Designing a minibinder against BamE

The site on outer membrane protein assembly factor BamE, from unclassified Betaproteobacteria, posed a mixed chemical problem. Aromatic and aliphatic side chains on its strands lay among charged residues and flanking loops, so a binder had to cover a greasy surface while accommodating polar groups. The starting design was a helical minibinder of 63 residues. All structures and outcomes here were computed, with predicted complexes judged at their interfaces, and none was measured.

Target sequence: MKLRTSLIATLLLAACASHSGSGLAPGEARREQVQALMGPPALSWKDADGSVQLAYPLGPAGFDTYMVKLGPDGRLQSIANVLDEQTFARIRAGMTKDEVLRLIGPPDYSRSAYFKARDELAWEWRFREIYGNPARFAVLFDATAGSVRNTMILPEHYPKD

Starting binder: MAKLSEAEKDHYELMADYYFVEDPEALEKYKKAKTDEERYAVLDELFKKNGDDPEEIRRDARR

Predicted structure:
């Protein structure tokens, strides 16, 4: 008998979440396994307590940004889509660009807009609002100070014809 | 009205959406326009009304 390996490695594969973190076991997976499965993060942060946060935007055609949190012990704590109205509501006037990135990840920079008359820079994220319809979330910055002025939700598009 | 590239059209519509939030009258004109020429004339007016220069927007869209 021996050694059966009845094993558990099998089990790790079976514990996938359905999101970009498919195949990762919370409480067990480490950064190396996250990056092997999901690729390099677009952004990362390391906190004073040793915790790490990794941002995984699904690109301009996608509606999700997955934020991966690893505890001080290096083990996966959570993977969550942060593009939702509850998270957006945490963005407040006066926040920096880095604080916004930490909350909701990078925008689609190719869709940034500068409004010269207002000296205002807009960043956008696509998301699905609570009823599942596509929408755009925008953060408007004072372009000189780099601080948030306000936010808004826009429809995916206005009719063209 | 100058003929717009696809990049210029995309950028115009992207910026216009921010102004439409605060200007439903302009949005209504845009929706009622029958040709691309009329639609982009509405956008040029909207940008000028807000102090923007449409030629500057076109230059930015080409980058």
């Amino acid at each position: 008998m021996k050694l059966r390996t009845s094993l558990i490695a099998t089990l790790l594969l079976a514990a996938c979440a359905s999101h970009s973190g498919s195949g990762l076991a919370p409480g067990e997976a480490r950064r190396e396994q996250v990056q092997a499965l999901m690729g390099p993060p677009a952004l990362s942060w390391k906190d004073a307590d040793g915790s790490v946060q990794l941002a995984y935007p699904l690109g301009p055609a996608g509606f999700d940004t997955y934020m991966v949190k690893l505890g001080p012990d290096g083990r996966l704590q959570s993977i969550a889509n942060v593009l939702d109205e509850q998270t957006f509501a945490r963005i407040r006037a006066g926040m920096t660009k880095d604080e916004v990135l930490r909350l909701i990840g990078p925008p689609d920079y190719s869709r940034s807009a500068y409004f010269k008359a207002r000296d205002e820079l807009a960043w956008e994220w696509r998301f699905r609002e609570i009823y599942g319809n596509p929408a755009r979330f925008a953060v408007l910055f004072d372009a000189t100070a780099g601080s948030v002025r306000n936010t808004m939700i826009l429809p995916e598009h206005y009719p063209k014809d | 009205m100058a003929k717009l590239s696809e990049a210029e059209k995309d950028h115009y519509e992207l910026m216009a959406d921010y102004y439409f939030v605060e200007d439903p009258e302009a949005l209504e004109k845009y929706k009622k326009a029958k040709t691309d020429e009329e639609r982009y004339a509405v956008l040029d007016e909207l940008f000028k009304k807000n102090g923007d220069d449409p030629e500057e927007i076109r230059r930015d869209a080409r980058r």

Each step was built on the running best and compared with it. Replacements always refer to the binder.

In the first step, Phe20His/Glu22Ala/Arg39Glu left predicted affinity about level. His20 lay against target Tyr158 as the phenylalanine had, and position 22 made no lasting contact. Glu39 formed a salt bridge with target Lys160, but binder Glu13 lost its own, so one ion pair may simply have displaced another. The starting design remained the running best.

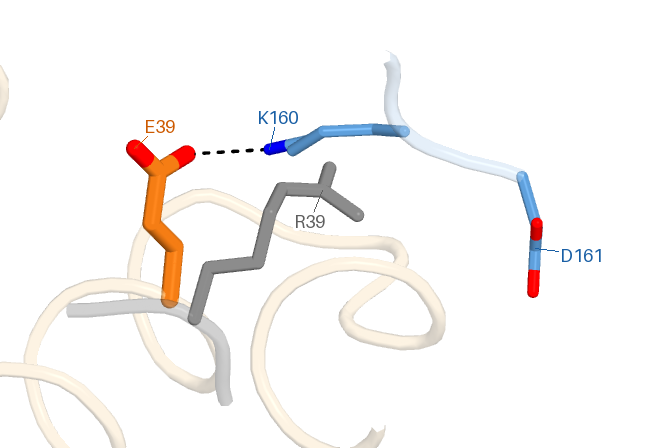
Arg39Glu beside target Lys160 and Asp161, with the old side chain gray, the new one orange and target residues blue. In every panel, a dashed line is a polar contact in that particular model; the text counts only contacts that most of the models share.

Asp52Pro was predicted to be severely damaging and was dropped. The aspartate, in a binder loop, had only grazed target Phe115, Lys116 and Ala117, yet the variant could not be placed on the target with confidence. Proline restricts the backbone and lacks an amide hydrogen, which may have disrupted the loop.

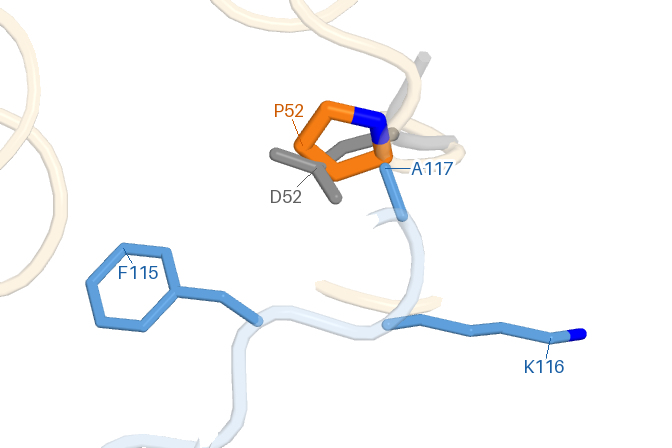
Asp52Pro laid onto the earlier design's pose, near target Phe115, Lys116 and Ala117.

Leu27Ile was predicted to be tolerated, with no gain to carry forward. Both isomers rested on target Tyr158, suggesting that this contact was indifferent to where the side chain branched.

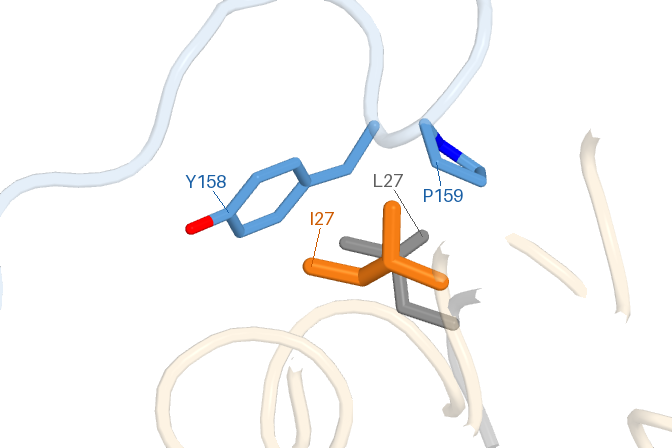
Leu27Ile with target Tyr158 and Pro159.

With Val21Glu, predicted affinity hardly moved. Valine had skimmed target Met152, Leu154 and Tyr158, whereas glutamate packed against the first two and hydrogen-bonded to the tyrosine. The cost of stripping water from a carboxylate may have cancelled these gains, and valine stayed.

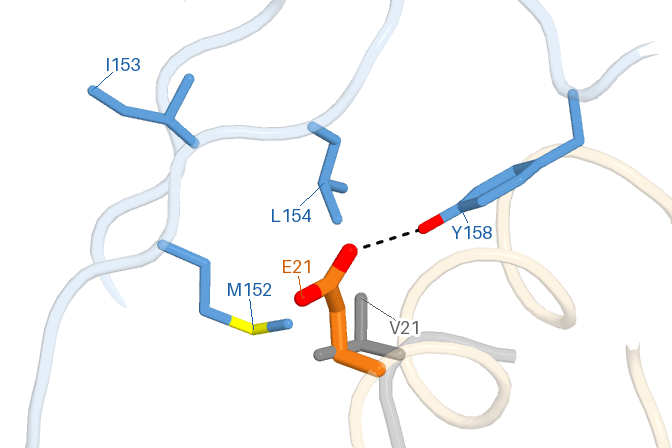
Val21Glu with target Met152, Ile153, Leu154 and Tyr158.

Met15Phe/Leu27Lys/Arg39Gln was expected to reduce affinity and was set aside. Phe15 extended the methionine's contact with target Phe115 to Ala113 and Tyr114, while Lys27 and Gln39 kept their predecessors' partners, target Tyr158 and Lys160. However, binder Glu13 lost its bridge to Lys160, and binder Lys31 left target Pro159. Those losses had also occurred harmlessly in the first step, so the contacts did not fully explain the decline.

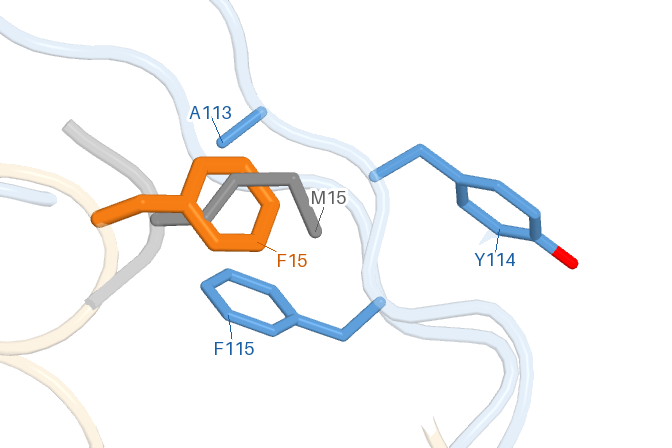
Met15Phe with target Ala113, Tyr114 and Phe115.

Predicted affinity rose with Tyr30Phe/Lys31Met/Asp52Glu, which became the running best. Phe30 settled against target Lys160, which the tyrosine had scarcely reached. Met31 kept the lysine's contact with target Pro159 and added a main-chain hydrogen bond to Asp161. Glu52, one methylene longer than aspartate, packed on target Phe115 and Ala117 and hydrogen-bonded to the backbone of Lys116 and Ala117, where a helix began. Carboxylates suit exposed amides at helix starts, though the gain could not be assigned to any one replacement.

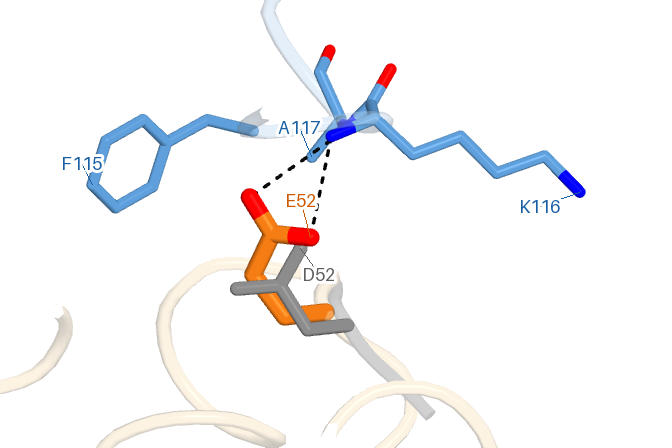
Asp52Glu with target Phe115, Lys116 and Ala117.

For Leu14Glu/Asp17Glu/Met31Leu, predicted affinity fell steeply, and the variant was discarded. Glu14 turned the leucine's packing on target Arg111 into a salt bridge, and Glu17 retained the aspartate's bridge to target Arg136. Leu31 lost the main-chain bond to target Asp161 and only brushed Pro159, while binder Phe20 and Phe30 came away from target Tyr158 and Lys160. The hold on that loop appeared to have loosened despite the added ion pair.

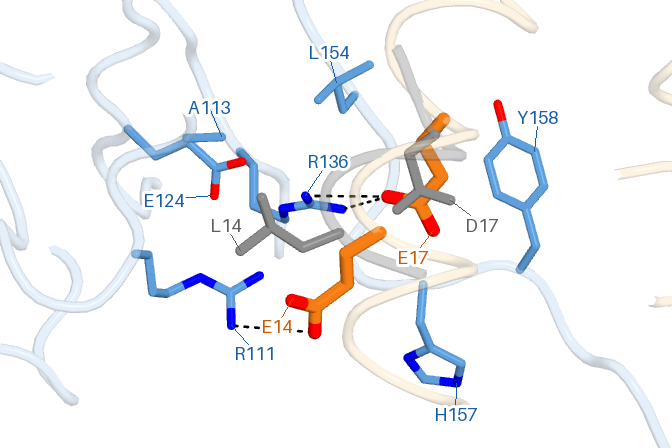
Asp17Glu and Leu14Glu with target Arg111, Ala113, Glu124, Arg136, Leu154, His157 and Tyr158.

Leu14Met/Arg39Tyr/Glu56Asp was predicted to be neutral and was not kept. Met14 still lay on target Arg111, also reached Ala113 and made a backbone hydrogen bond to Arg136, and binder Asp10 paired with Arg111. Conversely, Tyr39 drew back from target Lys160, binder Glu13 lost its bridge there, and the shorter Asp56 gave up the bridge to target Lys116. Gains and losses plausibly balanced.

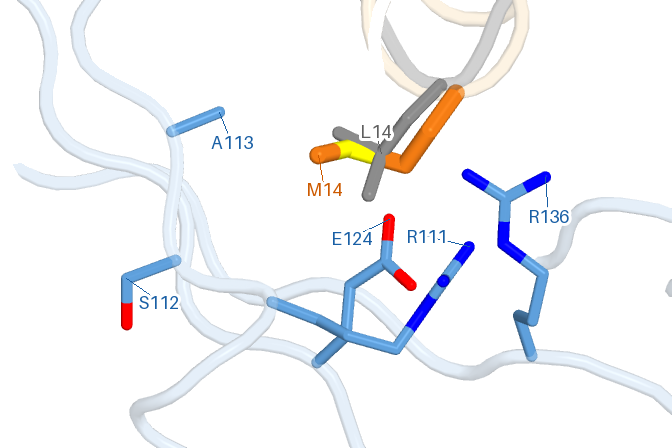
Leu14Met with target Arg111, Ser112, Ala113, Glu124 and Arg136.

Glu13Pro/Tyr19Met brought a large decrease in predicted affinity and was abandoned. Met19 touched target Phe115 as the tyrosine had, but Pro13 met target Tyr158 instead of pairing with Lys160. The binder shifted, losing contacts made by its Leu14, Phe30 and Met31. A proline within the first helix could have distorted it, although its effect was not isolated.

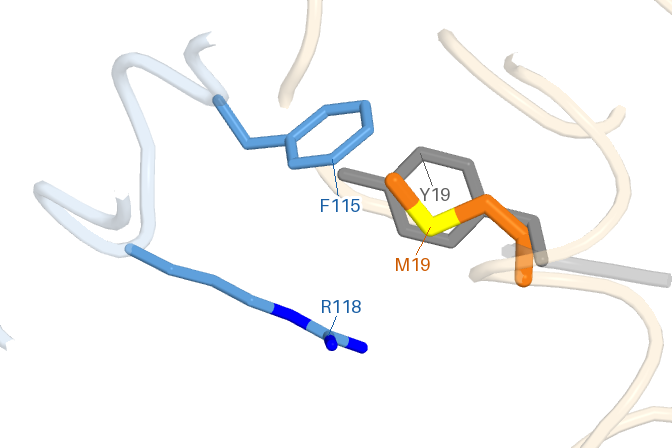
Tyr19Met with target Phe115 and Arg118.

Leu43Val was expected to enhance affinity and joined the running best. Neither residue, in the binder's third helix, made steady contact with the target. Elsewhere, binder Leu14 gained packing on target Glu124 and a backbone hydrogen bond to Arg136, and binder Met15 reached target Ala113, while binder Phe20 left target Tyr158. The smaller side chain may have let the first helix seat differently.

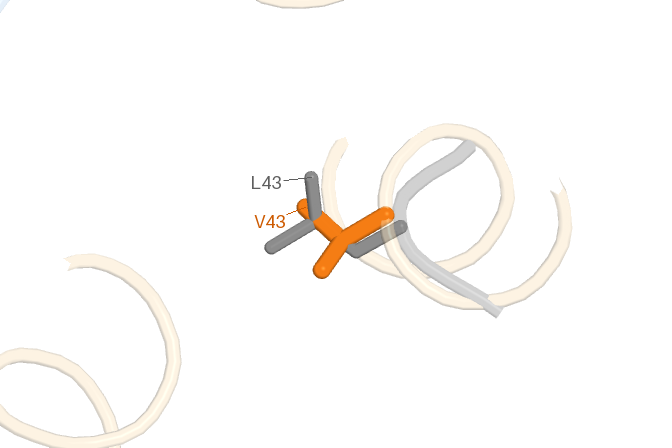
Leu43Val, with no target residue close enough to be drawn.

Predicted affinity decreased with Tyr18Met/Met31Gln, so both earlier residues stayed. Binder Tyr18 had lain among target Phe115, Ala122, Ala138, Leu140, Met152 and Leu154, with a hydrogen bond to Glu124. Methionine lost Ala122, Leu140 and Glu124. Gln31 kept the main-chain bond to target Asp161 and exchanged packing on Pro159 for a hydrogen bond to its backbone. Poorer filling of the hydrophobic patch seemed the likelier cause.

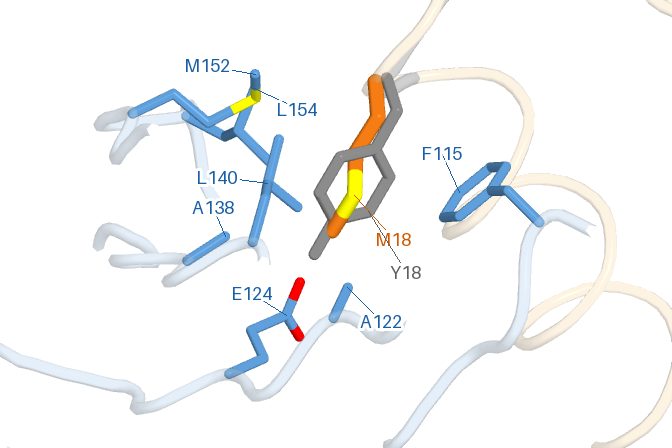
Tyr18Met with target Phe115, Ala122, Glu124, Ala138, Leu140, Met152 and Leu154.

Lys34Arg made little difference to predicted affinity and was not adopted. The lysine, in a binder loop, had formed a salt bridge with target Asp161, whereas arginine found no steady partner. That bridge apparently contributed little.

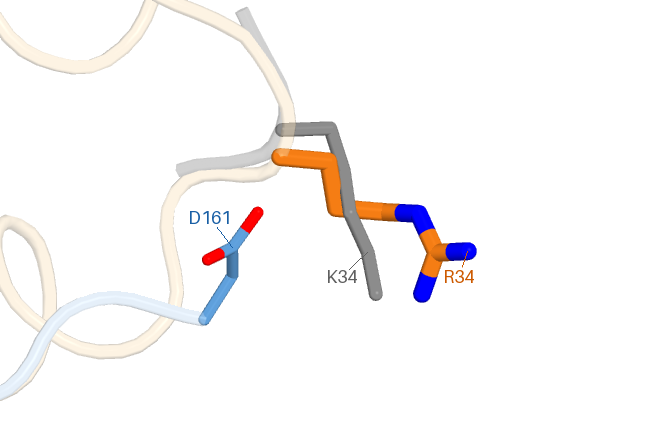
Lys34Arg with target Asp161.

Glu13Tyr/Met15Val was predicted to be strongly damaging and went no further. Tyr13 leaned on target Lys160 without the glutamate's charge pairing. Val15 kept the methionine's contacts with target Ala113 and Phe115, but binder Leu14 moved from target Arg111 and Glu124 to Arg136. Since the Lys160 bridge had been lost before at no net cost, the shorter, less helix-friendly valine or the bulky tyrosine may also have mattered.

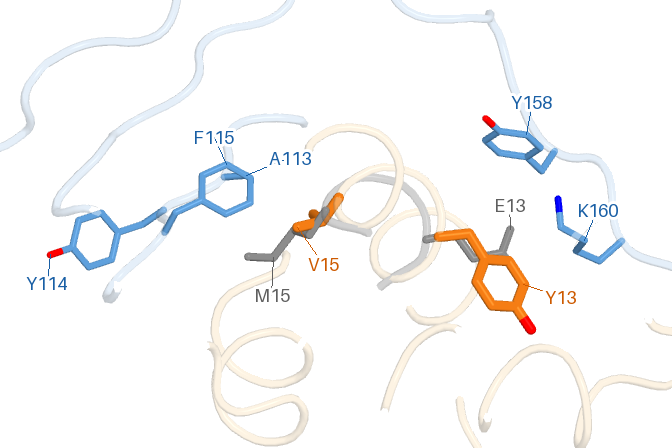
Met15Val and Glu13Tyr with target Ala113, Tyr114, Phe115, Tyr158 and Lys160.

Asp17Glu, this time alone, was expected to reduce affinity sharply, and aspartate was retained. Glutamate still bridged to target Arg136 and touched Tyr158, but no longer packed against the arginine. Binder Leu14 lost its contacts with target Glu124 and Arg136, and binder Met15 left target Ala113. The extra methylene probably pushed the helix away, which could also account for the earlier fall with Leu14Glu/Asp17Glu/Met31Leu.

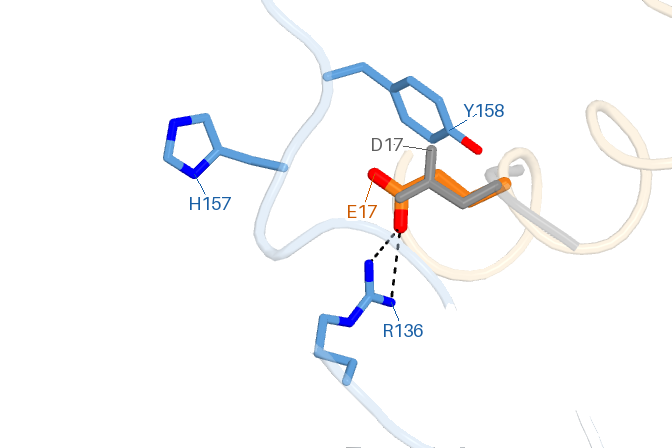
Asp17Glu with target Arg136, His157 and Tyr158.

Predicted affinity fell heavily with Tyr19Arg/Lys34Tyr/Glu56Arg, leaving the running best unchanged. Arg19 gave up the tyrosine's packing on target Phe115 and, though it paired with Glu120, sat close to the positive Arg118. Arg56 put a like charge beside target Lys116 in place of a salt bridge, and Tyr34 lost the link to target Asp161. Repulsion along this basic stretch was a likely contributor.

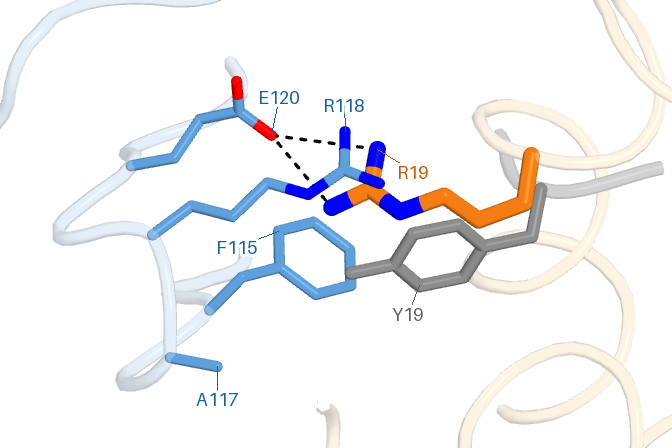
Tyr19Arg with target Phe115, Ala117, Arg118 and Glu120.

His11Arg/Asp44Glu was predicted to be advantageous and was kept. Histidine had hardly reached target Ser110 and Ser112, whereas arginine hydrogen-bonded to the backbone of both, as suits a long donor facing loop carbonyls. Position 44 stayed clear of the target. Binder Asp10 paired with target Arg111 and binder Phe20 returned to target Tyr158, while binder Leu14 left target Glu124. Arg11 offered the more direct explanation, but was never tried alone.

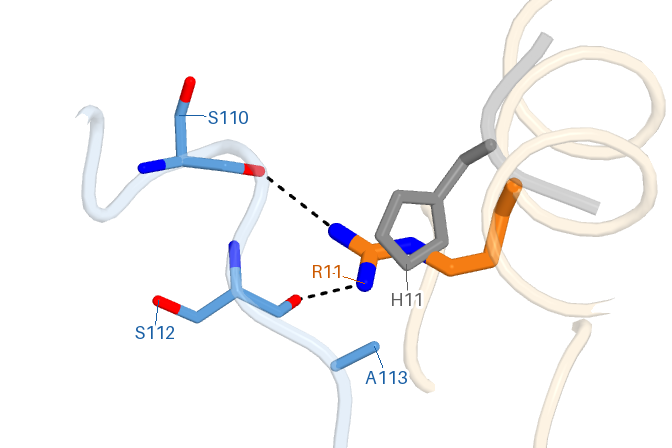
His11Arg with target Ser110, Ser112 and Ala113.

This was the best design overall, with a confidently modelled interface and predicted affinity far above the start. It carried His11Arg/Tyr30Phe/Lys31Met/Leu43Val/Asp44Glu/Asp52Glu.

Final binder: MAKLSEAEKDRYELMADYYFVEDPEALEKFMKAKTDEERYAVVEELFKKNGEDPEEIRRDARR

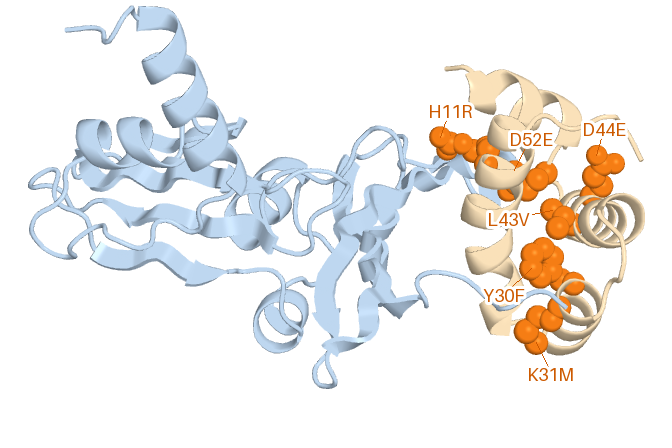
The final complex, with the target pale blue, the binder pale orange and side chains that differ from the start as orange spheres.

The predictions favored an interface carried by the binder's first helix: tyrosine at 18 to fill the hydrophobic patch and bond to target Glu124, a short acid at 17 against target Arg136, and methionine at 15 and tyrosine at 19 on target Phe115. Around these, they favored arginine at 11 and glutamate at 52 for the target's backbone, nonpolar residues at 30 and 31 along its Pro159 to Asp161 loop, and valine at 43 away from the interface. Acids at binder positions 10, 13 and 56 complemented target Arg111, Lys160 and Lys116. Only the preferences at 17 and 43 were isolated by single replacements. The predictions argued against glutamate at 17, proline at 52 or within the first helix, and positive charge facing target Lys116 and Arg118.